The target was CutA, a divalent-cation tolerance protein from Hyphomicrobium. Its site combined helical surface with neighboring loops, and the binder was a 116-residue nanobody.

Target sequence: MSTNDKPPSRDIEEEPATPAGDVVMIYATFPDRSAALALGRELVEQGLAGCINVLPAMTSIYVWKGETETAEEAVLIAKLSRQGADRAVAHIVANHPYETPAVLVVPVVGGSSDYLNWVVGGTRP

Starting nanobody: QVQLVESGGGLVRTGGSLRLSCAASGSTSDIDLWKWYRQAPGLQREWIATIKSSGSIYYASSVEGRFTGSRENEETVYLYLNNLEPEDTAVYYCEVWIAKKSKSYWGQGTQVTVSS

Computed backbone of the complex, before any changes:
């Protein structure tokens, strides 16, 4: 039964068109909640992110000039299509109060499909 | 406690040039970012350039190569608008951000009108 043993061309008709890699998160740190909110709002309004979240407080610990430093900061998380990531990073860097801000792109490897679709649809192409 | 005044707008022909200025008064030594925006009637405000206190300057792709920002001192920045086209017609705004106060201040804007 040779023809029945071949897999059908199911990837043409049955394949979901939702690759997990179509969404990324951007993680960026800010001196405070107000700065993160101001820039995060702009990302959404300009279609650079589908949505954003602000974590209003976190503690950063790092070494600076040989000393361990502690700072209180805020976190911006932006969710957007992968195709828009470079534009979003560039906008955050250009408008960040720090000269060399922490701005990281984190791949999304899965999630609820309706939410992932919504994020991509909210990000301009 | 920072006040901003934009100036230098006006009517110019297509292909013309203008120099906009943003003059700050008050407690200006703590300004971290100088930002230029523009807004045409009925459209959303558009970011066009940022000048950081470090001297780094960034431009939106829509104006890169035609507009040039500069910082004269702690109180004044300029935006040179070259090769103007009718789609550059807008009110141009200056904003400053002061991280230590978590606060921005805005000017009232200066009108730029580019005629064909």
């Amino acid at each position: 039964m040779s023809t029945n043993d071949k897999p059908p061309s199911r990837d043409i008709e049955e394949e979901p068109a939702t690759p997990a890699g179509d969404v990324v998160m951007i993680y960026a740190t800010f001196p405070d909640r107000s700065a993160a909110l101001a820039l995060g709002r702009e990302l959404v309004e300009q279609g650079l992110a589908g949505c954003i979240n602000v974590l209003p407080a976190m503690t950063s610990i790092y070494v600076w000039k040989g000393e361990t430093e502690t700072a209180e900061e805020a976190v911006l998380i932006a969710k957007l299509s992968r195709q828009g990531a470079d534009r979003a990073v560039a906008h955050i860097v250009a408008n960040h109060p720090y000269e060399t801000p922490a701005v990281l792109v984190v791949p999304v490897v899965g999630g609820s499909s309706d939410y992932l679709n919504w994020v991509v649809g909210g990000t301009r192409p | 406690q920072v006040q901003l005044v934009e100036s230098g707008g006006g009517l110019v022909r297509t292909g013309g040039s203008l120099r906009l200025s943003c003059a700050a008064s008050g407690s200006t030594s703590d300004i971290d970012l100088w930002k230029w925006y523009r807004q045409a009637p009925g459209l959303q405000r558009e970011w066009i350039a940022t000048i950081k206190s470090s001297g780094s300057i960034y431009y939106a792709s829509s104006v890169e190569g035609r507009f040039t920002g500069s910082r004269e001192n702690e109180e004044t920045v300029y935006l040179y608008l070259n090769n103007l086209e009718p789609e550059d017609t807008a009110v141009y705004y200056c904003e400053v951000w002061i991280a230590k106060k978590s606060k921005s201040y805005w000017g009232q804007g200066t009108q730029v009108t580019v005629s064909s």

Numbering is sequential along each chain, not by an antibody scheme. The site took in target P31 to A35, a helical stretch around E42, and the segment from H91 to E99, where a helix gives way to a loop. All structures and shifts in binding described here were computed, not measured.

## Variant 1: positions 35 and 52

The first changes were K to N at position 35 and K to I at position 52. In CDR1, K35 lay against target N95 and hydrogen-bonded to it, while K52 in CDR2 bonded to the backbone of target V93, H96 and Y98. Bearing both substitutions, the binder was predicted to bind far less strongly than the start, which remained the working design. No reliable pose emerged, and either change could have been responsible.

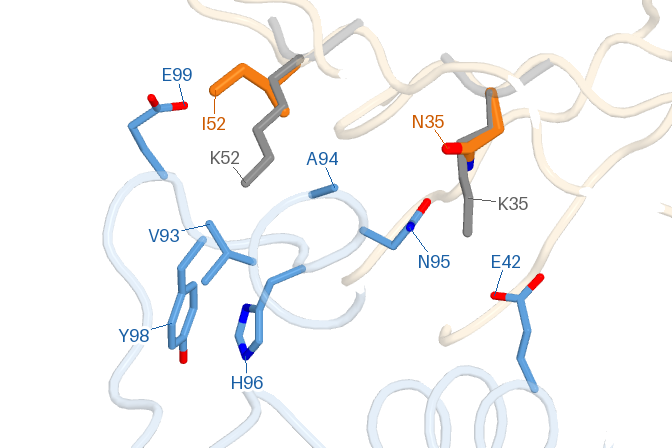
K52I and K35N overlaid on the earlier pose near target V93, N95, H96 and Y98, with old side chains gray, new ones orange and target residues blue. Dashes in these pictures mark polar contacts in a single prediction; the description keeps to bonds found in a majority of the models.

## Variant 2: positions 50 and 52

Next, T to K at position 50 accompanied K to I at position 52. T50, in CDR2, had touched target A94 and hydrogen-bonded to N95, beside the backbone held by binder K52. This variant was expected to bind much less tightly than the working design. It could not be placed with confidence, suggesting that a nearby lysine was no substitute for K52.

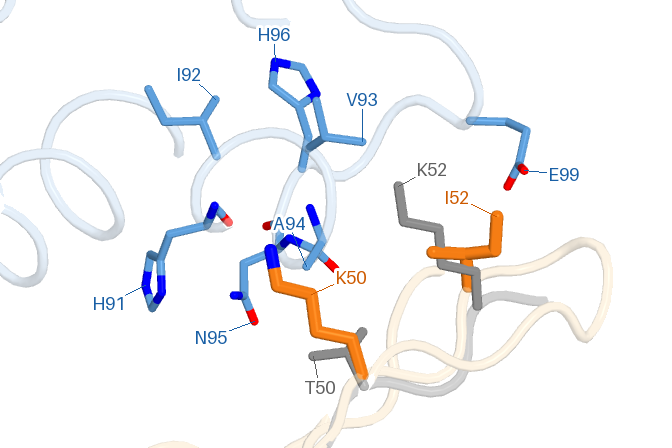
T50K and K52I overlaid on the earlier pose near target V93 to H96.

## Variant 3: position 52

K to Y at position 52 replaced that backbone-bonding lysine alone. The change severely compromised predicted affinity and left no dependable pose. Lysine's ammonium group probably suited the carbonyls exposed at the end of the target helix, an arrangement tyrosine could not reproduce.

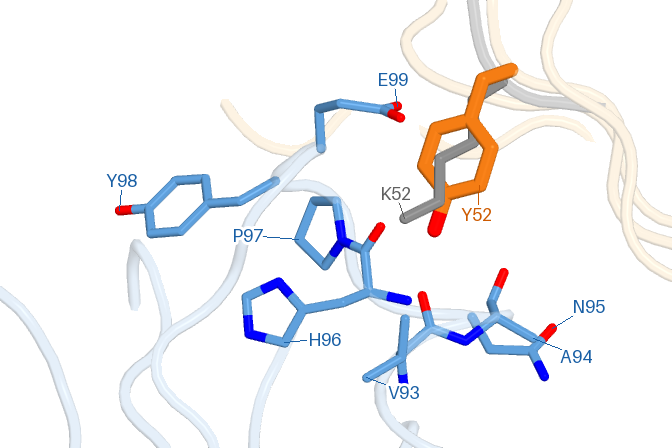
K52Y overlaid on the earlier pose near target V93, H96 and Y98.

## Variant 4: position 50

T to F at position 50 replaced the threonine contacting target A94 and N95. The binder with this change was expected to bind far less avidly than the working design. Its placement was uncertain, perhaps because the ring needed more room than was available.

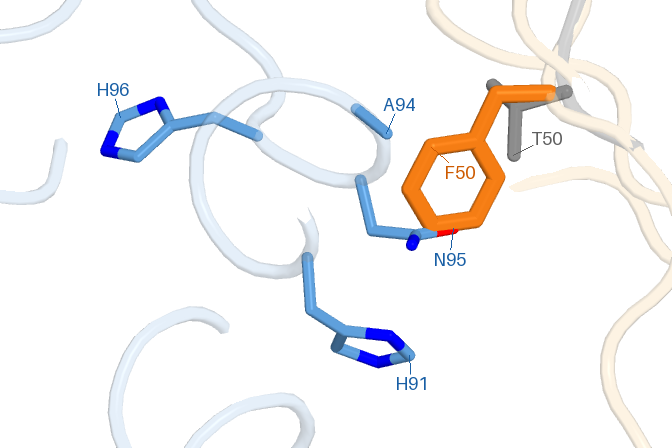
T50F overlaid on the earlier pose near target A94 and N95.

## Variant 5: position 99

In CDR3, A to L at position 99 enlarged a residue that only grazed target D32 and P97. With leucine, modelled binding strength was essentially unchanged, and the change was not kept. L99 rested against target P31 and P97, and framework Y37 gained packing with target E42, but these contacts brought no evident benefit.

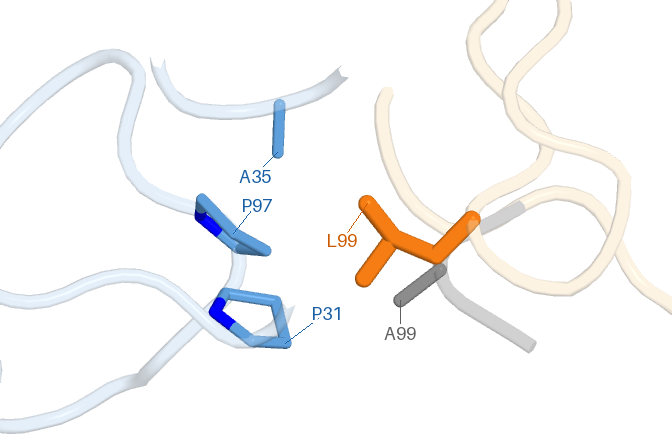
A99L with target P31, A35 and P97.

## Variant 6: position 50

T to Q at position 50 put a longer polar side chain where threonine met target A94 and N95. The variant was predicted to bind much less tightly than the working design, and no convincing pose was found. Since glutamine can also hydrogen-bond, size looked the likelier problem.

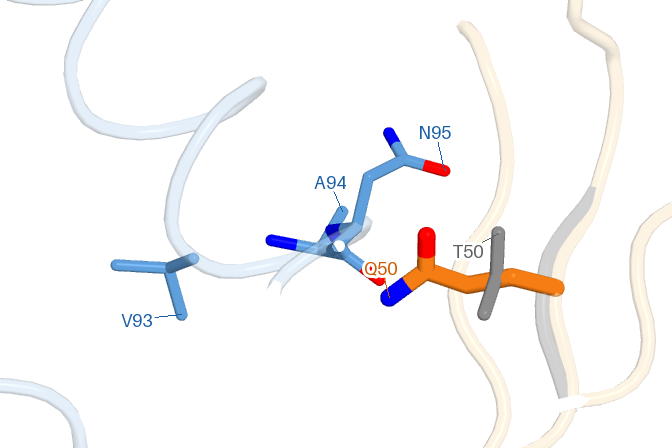
T50Q overlaid on the earlier pose near target V93, A94 and N95.

## Variant 7: positions 58 and 102

Y to F at position 58 came with S to W at position 102. Y58 in CDR2 had covered target V93 and A94, and S102 in CDR3 had hydrogen-bonded to target D32. The pair sharply reduced computed affinity and was discarded. Without a trustworthy pose, I could not separate tryptophan's bulk from the loss of either hydroxyl.

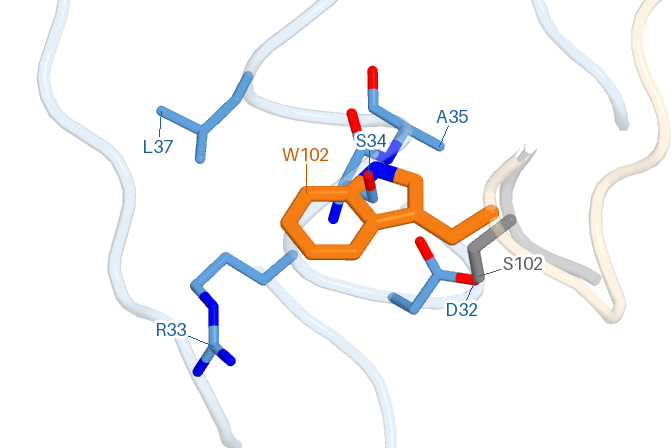
S102W overlaid on the earlier pose near target D32 to A35.

## Variant 8: positions 97 and 102

Within CDR3, W to Y at position 97 was paired with S to G at position 102. W97 had leaned on target S34 and A35, while S102 bonded to target D32. This binder was expected to bind more avidly and became the working design.

Y97 now hydrogen-bonded to target D32 and packed against A35 and P97. The G102 backbone bonded to target S34, and binder Y37 gained packing with target E42. Tyrosine may have taken over serine's role while glycine let the loop settle closer, though neither change was tested alone.

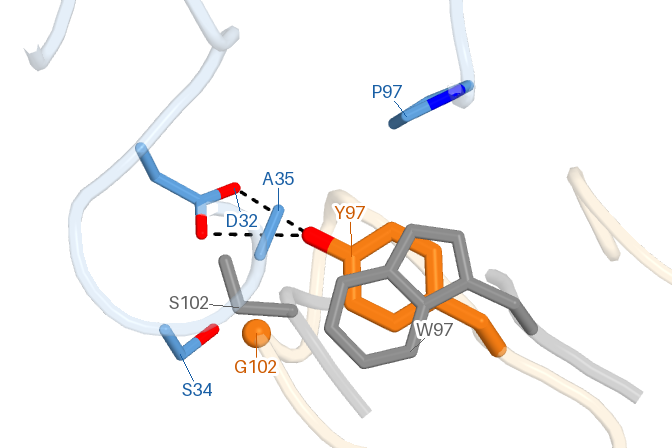
W97Y and S102G with target D32, S34, A35 and P97.

## Variant 9: position 99

A to M at position 99 replaced an alanine that now just brushed target D32. Bearing methionine, the binder was predicted to bind more strongly, and the change was carried forward. M99 lay against target P31 and Y98. Its flexible, unbranched chain may have reached a surface that leucine missed, although leucine had been tried with different CDR3 neighbors.

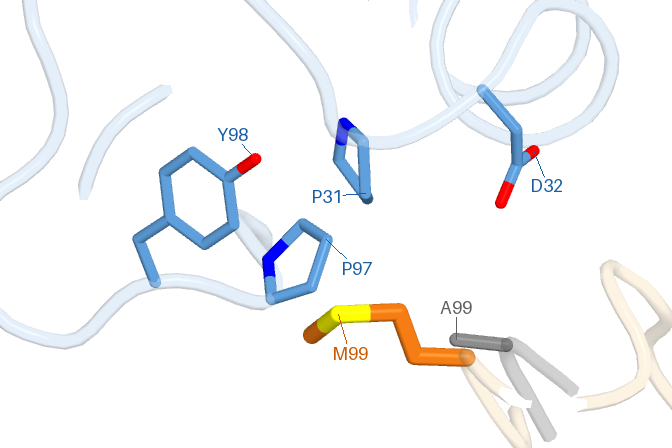
A99M with target P31, D32, P97 and Y98.

## Variant 10: position 56

S to T at position 56 added a methyl group to a CDR2 residue hydrogen-bonded to target E99. The variant was expected to bind about as well as the working design, which stayed in place. T56 made only glancing contact with target E99, so that bond seemed dispensable, perhaps because binder S54 also engaged the glutamate.

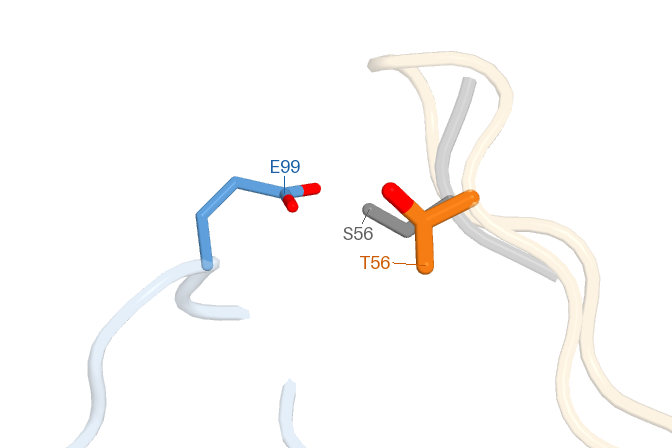
S56T with target E99.

## Variant 11: positions 52 and 56

K to F at position 52 and S to H at position 56 replaced the partners of the target's helix-end backbone and E99, respectively. Together they badly compromised predicted affinity, leaving no credible pose. Losing lysine was probably enough, as in variant 3, but histidine may have contributed.

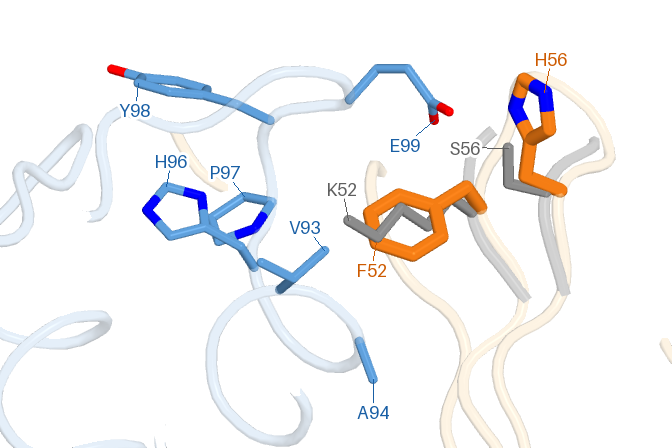
K52F and S56H overlaid on the earlier pose near target V93, H96, Y98 and E99.

## Variant 12: positions 50 and 101

T to A at position 50 was combined with K to E at position 101. T50 had contacted target A94 and N95, whereas K101 in CDR3 had no persistent target partner. The binder with both was expected to bind more avidly and became the working design.

A50 only skimmed target A94, losing the bond to N95, and E101 found no steady contact. Binder Y58 gained packing against target V93, while binder L33 lost it with target H96. A smaller residue at 50 might have eased crowding, consistent with the larger ones faring poorly, but the charge reversal could also have mattered.

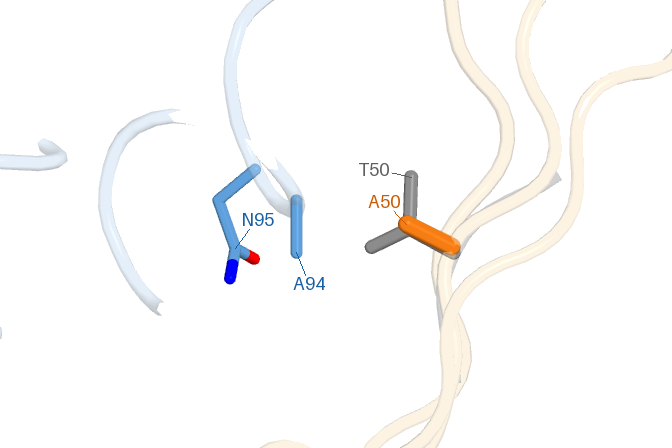
T50A with target A94 and N95.

## Variant 13: position 103

K to R at position 103 preserved the charge of a CDR3 residue that lightly touched target S34. With arginine, the binder had about the same predicted binding strength, and lysine was retained. The contact remained marginal, suggesting a peripheral position.

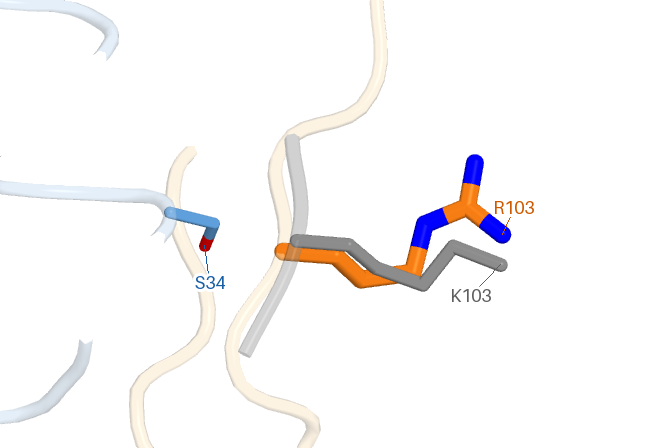
K103R with target S34.

## Variant 14: positions 32 and 35

In CDR1, D to V at position 32 came with K to H at position 35. Binder D32 had grazed target P97, and K35 had both packed against and bonded to target N95. The variant was predicted to bind far less tightly than the working design.

V32 still grazed target P97, against which binder M99 now packed. H35 kept a hydrogen bond to target N95 but lost the packing. Lysine's reach or charge may have mattered, although removing the aspartate could not be excluded as the cause.

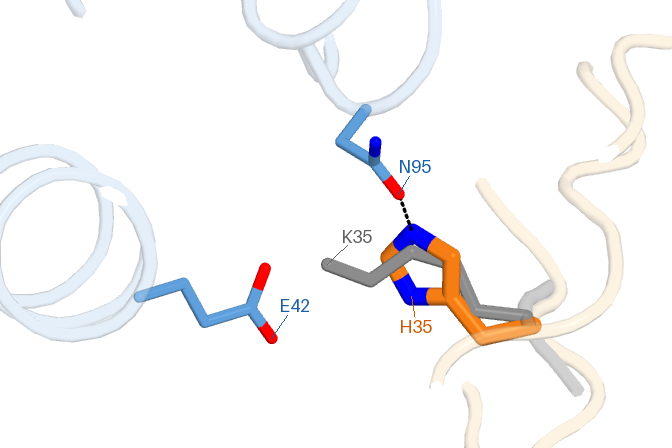
K35H with target E42 and N95.

## Variant 15: positions 56 and 103

S to T at position 56 and K to R at position 103 revisited the bond to target E99 and the light contact with target S34. This binder was expected to bind about as avidly as the working design, and neither change was kept. T56 maintained the hydrogen bond this time and R103 stayed marginal, as might suit such conservative replacements.

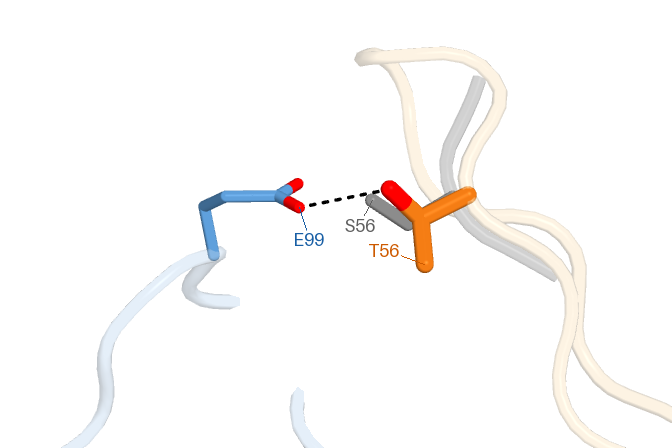
S56T with target E99.

## The resulting design and what the target favored

The best design came from variant 12 and carried A50, Y97, M99, E101 and G102. It was predicted to bind far better than the start, with a confidently modelled interface.

Final nanobody: QVQLVESGGGLVRTGGSLRLSCAASGSTSDIDLWKWYRQAPGLQREWIAAIKSSGSIYYASSVEGRFTGSRENEETVYLYLNNLEPEDTAVYYCEVYIMKEGKSYWGQGTQVTVSS

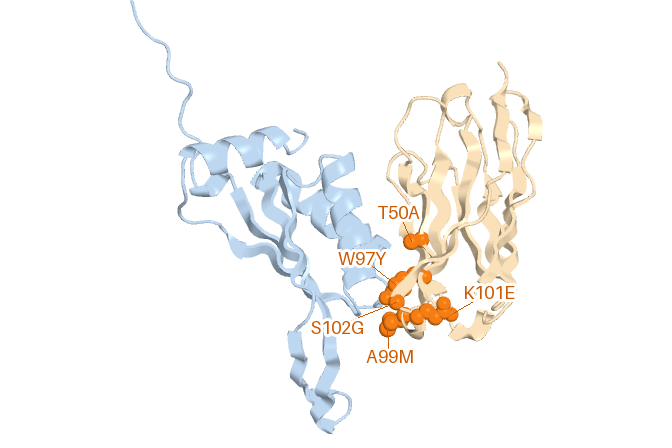
The final complex, with the target pale blue, the binder pale orange and side chains differing from the start as orange spheres.

The predictions favored lysine at binder position 52, bonding to the backbone of target V93, H96 and Y98, and less certainly lysine at 35, against target N95. Aromatic binder residues covered the helices, with W47 on target H91, A94 and N95, Y58 on target V93 and A94, and Y37 on target E42, though none was tested alone. Small hydroxyl-bearing residues at binder positions 54 and 56 met target E99.

In CDR3, the predictions favored tyrosine at 97 together with glycine at 102, bonding to target D32 and S34, and a flexible hydrophobic methionine at 99 against target P31 and Y98. Alanine at 50 was favored in company with glutamate at 101. The models argued against replacing K52 or enlarging position 50 and, on the weaker evidence of paired changes, against replacing K35 or putting bulk at 102.